# Varying a nanobody against a LysR substrate-binding domain-containing protein

The target is a LysR substrate-binding domain-containing protein from unclassified Acidobacteriota.

Target sequence: MAIEFVATGSPREVARAIEEYAHGQGHVSAIVVPWESSATMLSMAVTSVKSDGWAIEHTNLGTITLSDLGDASTAVAVTAHDPDHAEKPKLTGLFDRFAEQLQRRFKA

Starting nanobody, numbered sequentially along the chain rather than by an antibody scheme: EVQLLESGGGEVQPGGSLRLSCAASGFKFKHYTMSWYRQAPGKQREWVSTIIITGSTQYAESVKGRFTISRDNAKNTLYLQMSSLRAEDTAVYYCARSETSRILAPSEESQGVWGQGTLVTVKP

Modelled complex:
């Protein structure tokens, strides 16, 4: 899955909103990766979160890239880590649903 | 109103070069993925190239290495630099605005706004 859309807000504002949205859904985590980010572009890692009350399991699902377009607008690109592998179809489906939910929630 | 207007087509010898332009108006150009398509006489319209919002590009295999898509968001203009032109590149070239968020080579169905086209003729 690879999608791109425009969200309202700066990259940092959009990143914070995505982090909070992912937390509220409870199935994935989306967190800014500072060493892969710059002043005009934030990179976010998307990982699966298996909640069983205590243990948290993280599997890399993909990346969100947030690019500053100016005018309080951010380009949001959502790219699966390995979109052609079917080794873990449940995780592929999880990422694809999250990407579609992001588009529905945040597309301007 | 939303409009796309292609220009820069013309007649050229094999091996020659042309630069096509697509002037966009009536919408926030920098918020959209943009593509070039072409249609040769008697054939279906085919995808040529796409440039996404952040500037990454994709090309049909038949044009890789010869064509370069670019955009100038300040001028609301999409470009196609064509070089090493061949007779089979003869076609009407269209720019199109994507209506989908998908960034892989988009289907013709996902394009919501089309220009009128500009003719490129490569002499035999």
């Amino acid at each position: 899955m690879a999608i791109e859309f425009v969200a309202t807000g700066s990259p940092r504002e959009v990143a914070r909103a995505i982090e909070e949205y992912a937390h509220g859904q409870g199935h994935v985590s989306a967190i800014v990766v500072p060493w892969e980010s710059s002043a005009t572009m934030l990179s976010m890692a998307v990982t699966s979160v298996k909640s069983d009350g205590w243990a948290i399991e993280h599997t890399n699902l993909g990346t969100i890239t947030l690019s500053d377009l100016g005018d309080a607008s951010t380009a949001v690109a959502v790219t699966a880590h390995d979109p052609d592998h079917a080794e873990k179809p449940k995780l592929t489906g999880l990422f694809d649903r999250f990407a579609e939910q992001l588009q529905r929630r945040f597309k301007a | 109103e939303v409009q796309l207007l292609e220009s820069g087509g013309g007649e050229v010898q094999p091996g020659g070069s042309l630069r096509l332009s697509c002037a966009a108006s009536g919408f926030k150009f920098k918020h959209y993925t943009m593509s070039w398509y072409r249609q040769a006489p008697g054939k279906q319209r085919e995808w040529v190239s796409t440039i996404i919002i952040t500037g990454s590009t994709q090309y049909a295999e038949s044009v890789k290495g010869r064509f370069t898509i670019s955009r100038d968001n300040a001028k609301n203009t999409l470009y196609l630099q064509m070089s090493s032109l061949r007779a089979e590149d003869t076609a009407v070239y269209y720019c199109a605005r994507s209506e989908t968020s998908r960034i892989l080579a988009p289907s013709e169905e996902s394009q919501g706004v089309w220009g009128q086209g500009t003719l490129v003729t490569v002499k035999p």

All structures and binding effects here are computed, and only experiments could confirm them.

## The CDR loops and the target's N-terminal strand

Does the nanobody attach better with K to I at position 30, I to E at position 53 and S to F at position 101? No, it is predicted to attach less well than the starting design, our first reference. There, binder K30 forms a salt bridge with target D71, binder I53 rests against target E4, V6 and L69, and binder S101 hydrogen-bonds to target E4 and Q103. The mutant cannot be placed reliably. Losing a charge pair or putting an acid beside target E4 could hurt, but no single substitution can be blamed.

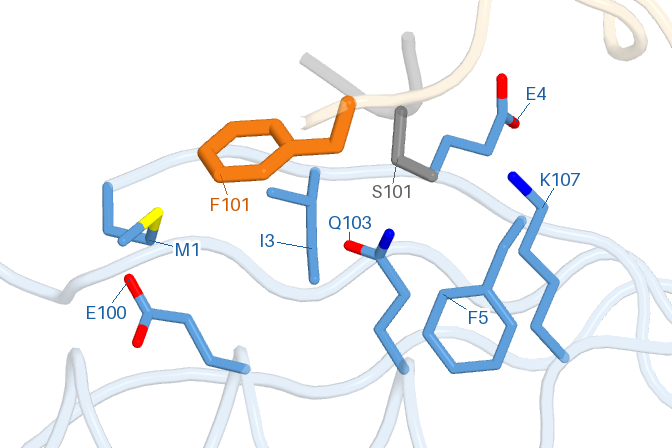
S to F at position 101, overlaid on the reference pose near target E4, Q103 and K107, with the old side chain gray, the new one orange and target residues blue. In every panel, a dashed line is a polar contact in that particular model; the text follows the consensus of the predictions, so the two can differ.

Is binding better or worse with I to K at position 103? Worse: predicted binding drops. In the reference, this CDR3 isoleucine pairs its backbone with target A2 and lies against A2, I3 and E4. Lysine might seem a good partner for that glutamate, but the mutant has no dependable pose. A flexible, charged chain probably covers the strand less well.

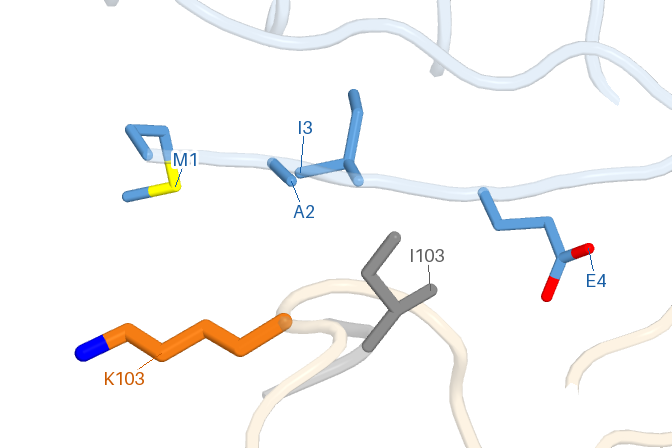
I to K at position 103, beside target M1, A2, I3 and E4.

Is there a binding penalty for I to W at position 103? Yes, a penalty is predicted. The model gives no trustworthy picture of what replaces isoleucine's contacts with target A2, I3 and E4. Tryptophan is also hydrophobic, which suggests that size and shape matter here too.

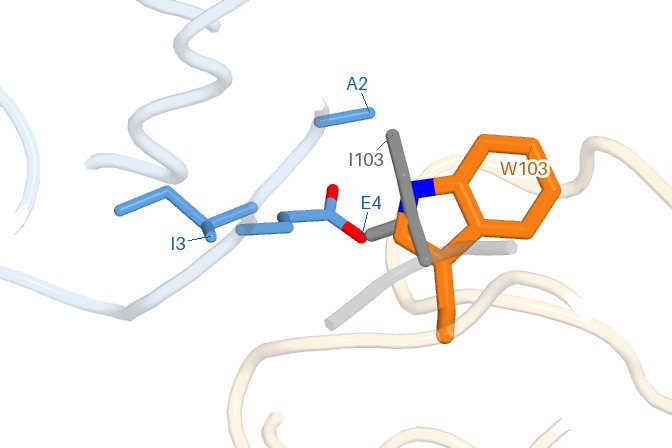
I to W at position 103, beside target A2, I3 and E4.

How does S to T at position 101 change engagement with the target? It leaves predicted engagement about the same. Threonine retains a hydroxyl and keeps both the backbone pairing with target E4 and the hydrogen bond to Q103. It also reaches target K107, but the extra contact brings no clear gain, so the reference keeps serine.

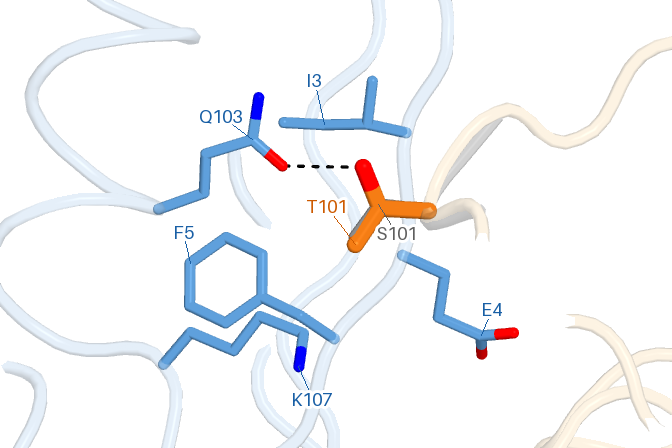
S to T at position 101, with target E4, Q103 and K107.

Could S to G at position 101 boost binding? No, it is expected to reduce binding. Glycine has no side chain to offer target Q103, and it makes the backbone that pairs with E4 more flexible. Either could matter in this version of the loop, though the mutant's placement is too uncertain to tell.

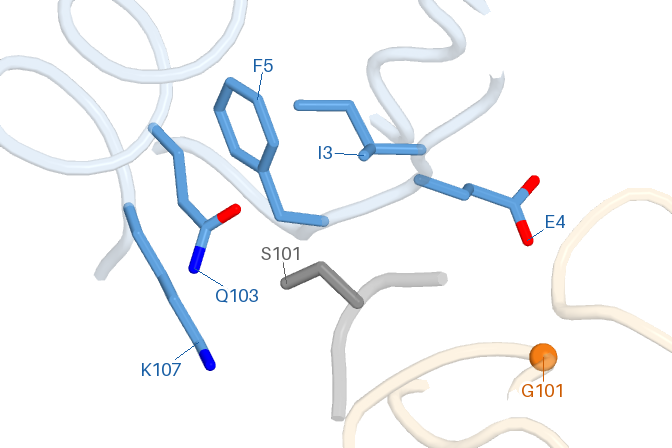
S to G at position 101, overlaid on the reference pose near target E4 and Q103.

Would it help to combine K to Y at position 30, H to D at position 31 and I to Y at position 103? No, the set is predicted to hinder engagement, and no convincing complex emerges. It removes the lysine paired with target D71, puts an acid where histidine meets target V6, and adds a bulky ring near target A2. Any of these might contribute.

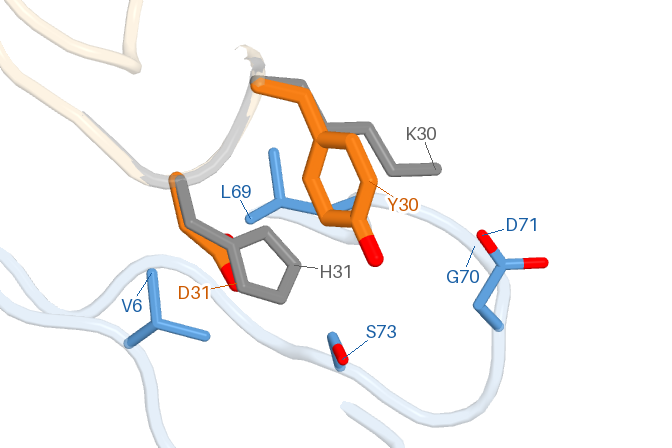
K to Y at position 30 and H to D at position 31, overlaid on the reference pose near target V6, L69 and D71.

## Around target E4, V6 and L69

Does the binder attach better after T to I at position 33? Yes, it is predicted to attach better, and this mutant becomes the reference. Both side chains only graze target E4 from CDR1, so direct contacts do not explain the gain. Elsewhere, binder R102 picks up a contact with target M1, which may reflect an indirect effect on how CDR3 sits.

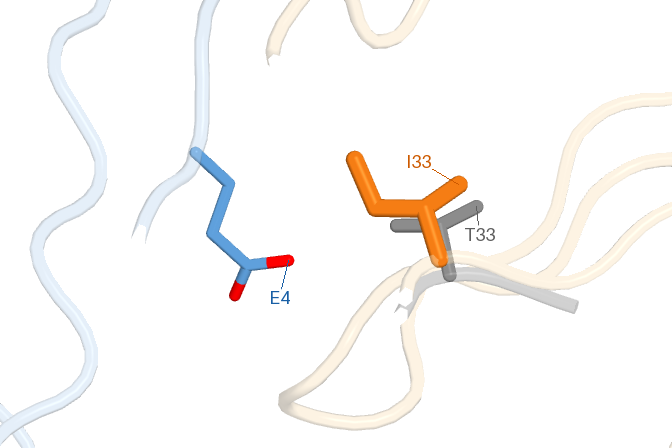
T to I at position 33, near target E4.

Next to this new reference, is the mutant with I to V at position 53 the stronger or the weaker binder? The weaker: modelled binding falls. The CDR2 isoleucine touches target E4, F5, V6 and L69. Valine keeps the backbone hydrogen bond to E4 and still meets E4 and L69, but loses F5 and V6. With these neighbours, a side chain one carbon smaller seems to fill the hydrophobic patch less fully.

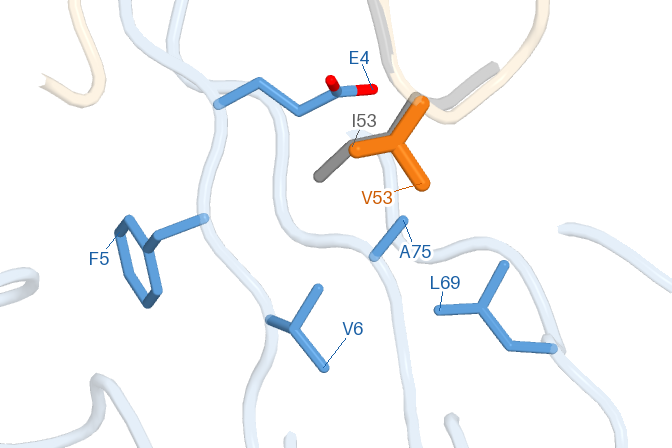
I to V at position 53, among target E4, F5, V6 and L69.

Is there a cost to combining I to T at position 33, R to F at position 102 and I to M at position 103? Yes, the predicted penalty is large. In the reference, binder R102 lies against target M1 and forms a salt bridge with target E100, while binder I103 holds target A2. The mutant has no reliable pose. Phenylalanine cannot make that salt bridge, and the helpful I33 is undone, but the three effects cannot be separated.

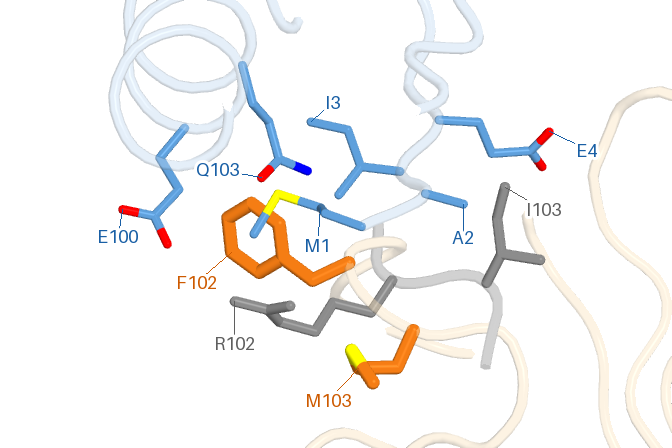
R to F at position 102 and I to M at position 103, with target M1, A2 and E100.

What does H to L at position 31 do to engagement? It sharply weakens computed engagement. Histidine sits against target V6, which looks like a suitable neighbour for leucine, yet the model cannot settle on a complex. That contact does not explain so large a loss. Histidine's flat ring or its polarity may help shape CDR1.

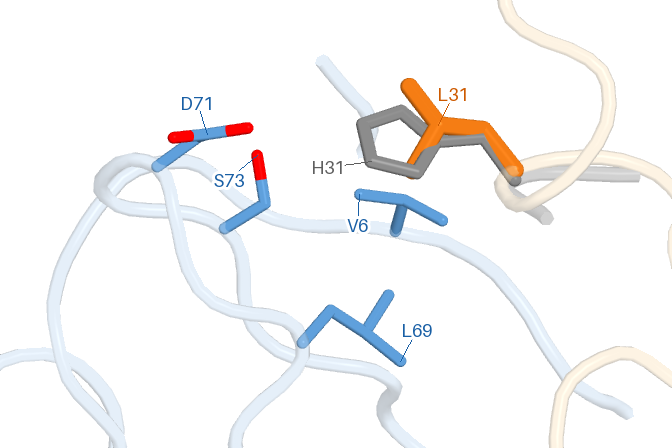
H to L at position 31, near target V6, L69, D71 and S73.

Could I to S at position 53 strengthen binding? No, it is predicted to reduce binding greatly, and the mutant's position on the target is unresolved. Small, polar serine is probably a poor replacement for a side chain that covers target F5, V6 and L69. The drop is steeper than with valine, consistent with a need for nonpolar bulk.

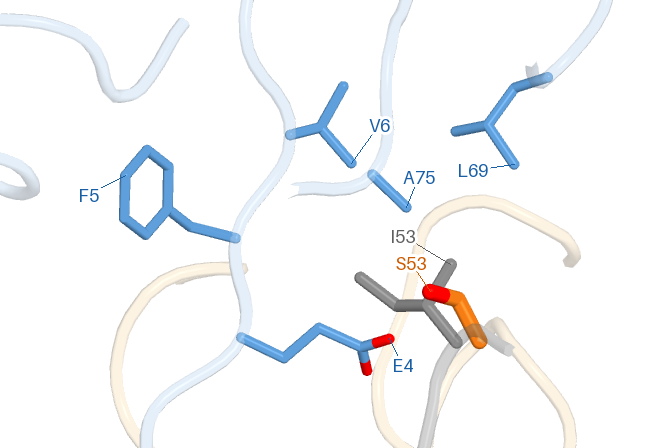
I to S at position 53, overlaid on the reference pose near target E4, F5, V6 and L69.

## CDR3 and the start of the target chain

Should S to Y at position 101 help the binder engage? No, it is expected to hinder engagement. Serine bonds to target E4 and Q103, whereas no credible arrangement is found for tyrosine. Since threonine is tolerated, the large ring is the likely difficulty: it may crowd the space between the target's strand and the helix carrying Q103.

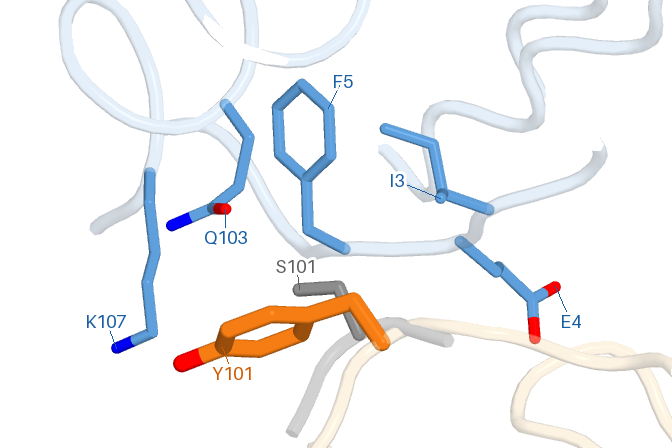
S to Y at position 101, with target I3, E4, F5 and Q103.

Does the nanobody hold on better with L to D at position 104? Yes, predicted attachment is far better, and this mutant becomes the reference, carrying I33 with it. Leucine makes no lasting contact with the target. Aspartate nestles against target M1 and A2 and hydrogen-bonds to the A2 backbone, while binder R102 gains contact with target I3. A short hydrogen-bond acceptor plausibly secures the end of the strand in a way that leucine cannot.

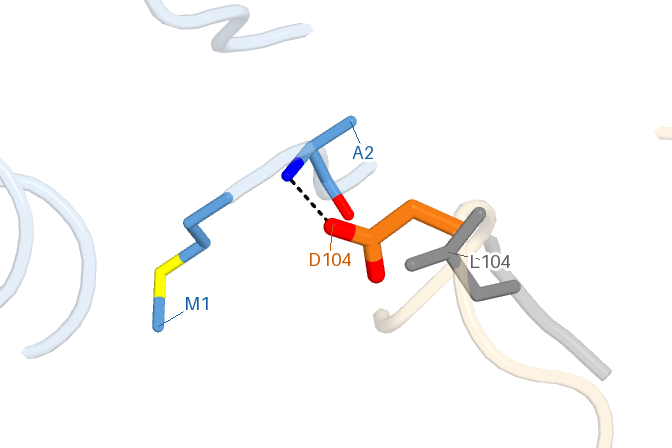
L to D at position 104, beside target M1 and A2.

## CDR2 and CDR3 along the strand

Is the mutant with I to Y at position 52 a better or worse binder than the reference? Far worse, by prediction. Isoleucine presses against target E4, while tyrosine hardly meets it. Binder I53 trades target L69 for V6, binder K30 loses its hydrogen bond to the L69 backbone, and binder R102 leaves target I3. Although binder S101 gains a hydrogen bond to the E4 backbone, the ring appears to push the loops into a poorer fit.

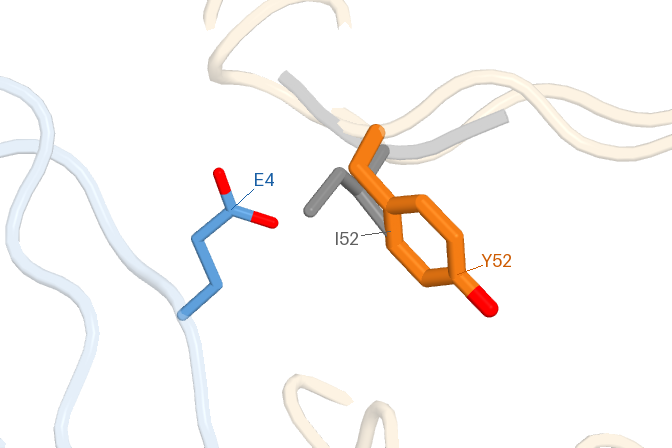
I to Y at position 52, next to target E4.

Is there any penalty for I to V at position 53, T to V at position 54 and S to G at position 101 together? None: predicted binding improves, and all three enter the reference. Binder V53 touches target E4, V6 and L69, exchanging F5 for V6. Binder V54 loses threonine's side-chain bond to E4, and binder G101 gives up target I3 and Q103, but all three positions keep their backbone bonds to E4. The backbone of binder T100 now bonds to Q103, while binder K30 releases the L69 backbone.

V53 and G101 each fare worse alone in earlier references, so context seems to matter. V54 is never tested alone, and D104 is now present too, so the gain cannot be assigned to one substitution.

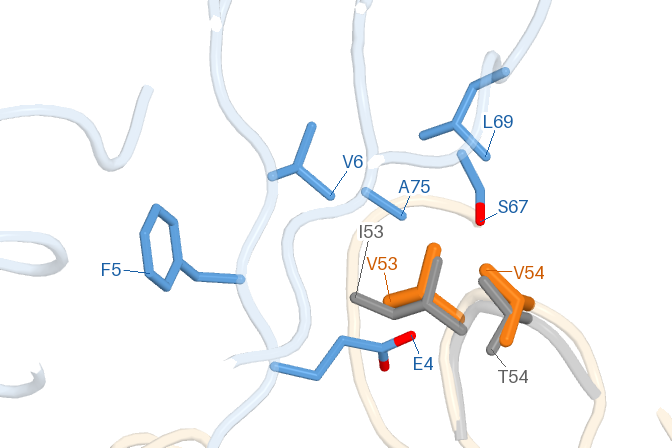
I to V at position 53 and T to V at position 54, with target E4, V6, S67 and L69.

How does R to S at position 102 affect engagement? It weakens modelled engagement, so arginine stays. The long arginine side chain lies against target I3, whereas serine only brushes A2 and I3. Lost reach is a plausible cause, though the positive charge disappears as well.

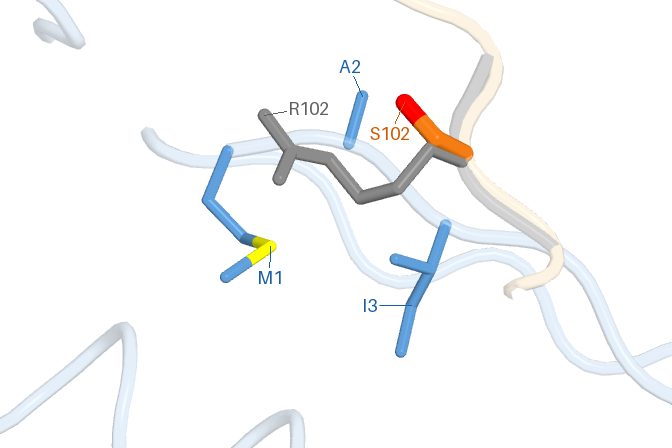
R to S at position 102, near target M1, A2 and I3.

## The interface as a whole

The best design carries T to I at position 33, I to V at position 53, T to V at position 54, S to G at position 101 and L to D at position 104. It is predicted to bind far better than the start, and its interface is modelled with confidence.

Its sequence: EVQLLESGGGEVQPGGSLRLSCAASGFKFKHYIMSWYRQAPGKQREWVSTIIVVGSTQYAESVKGRFTISRDNAKNTLYLQMSSLRAEDTAVYYCARSETGRIDAPSEESQGVWGQGTLVTVKP

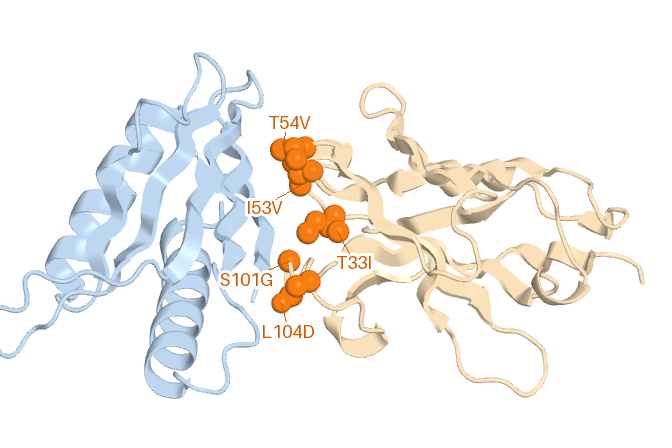
The final complex, with the target pale blue, the binder pale orange and side chains that differ from the start as orange spheres.

The predictions favor a binder that grips the target's N-terminal strand through backbone hydrogen bonds, from positions 53, 54 and 101 to target E4 and from position 103 to target A2. Among side chains, the clearest gain comes from aspartate at 104, which bonds to the A2 backbone. Isoleucine at 33 also helps, apparently indirectly.

Around these bonds, the models prefer branched aliphatic residues at binder positions 52, 53 and 103, histidine at 31 against target V6, and a long arginine at 102 against target I3. Binder K30 retains a salt bridge with target D71, though its value is never tested alone. Position 101 does best with small residues. Glycine there and valine at 53 are favored only as a set with V54, in a design that already has D104.

The predictions argue against aromatic rings at 52, 101 and 103, lysine at 103, leucine at 31, and serine at 53 or 102.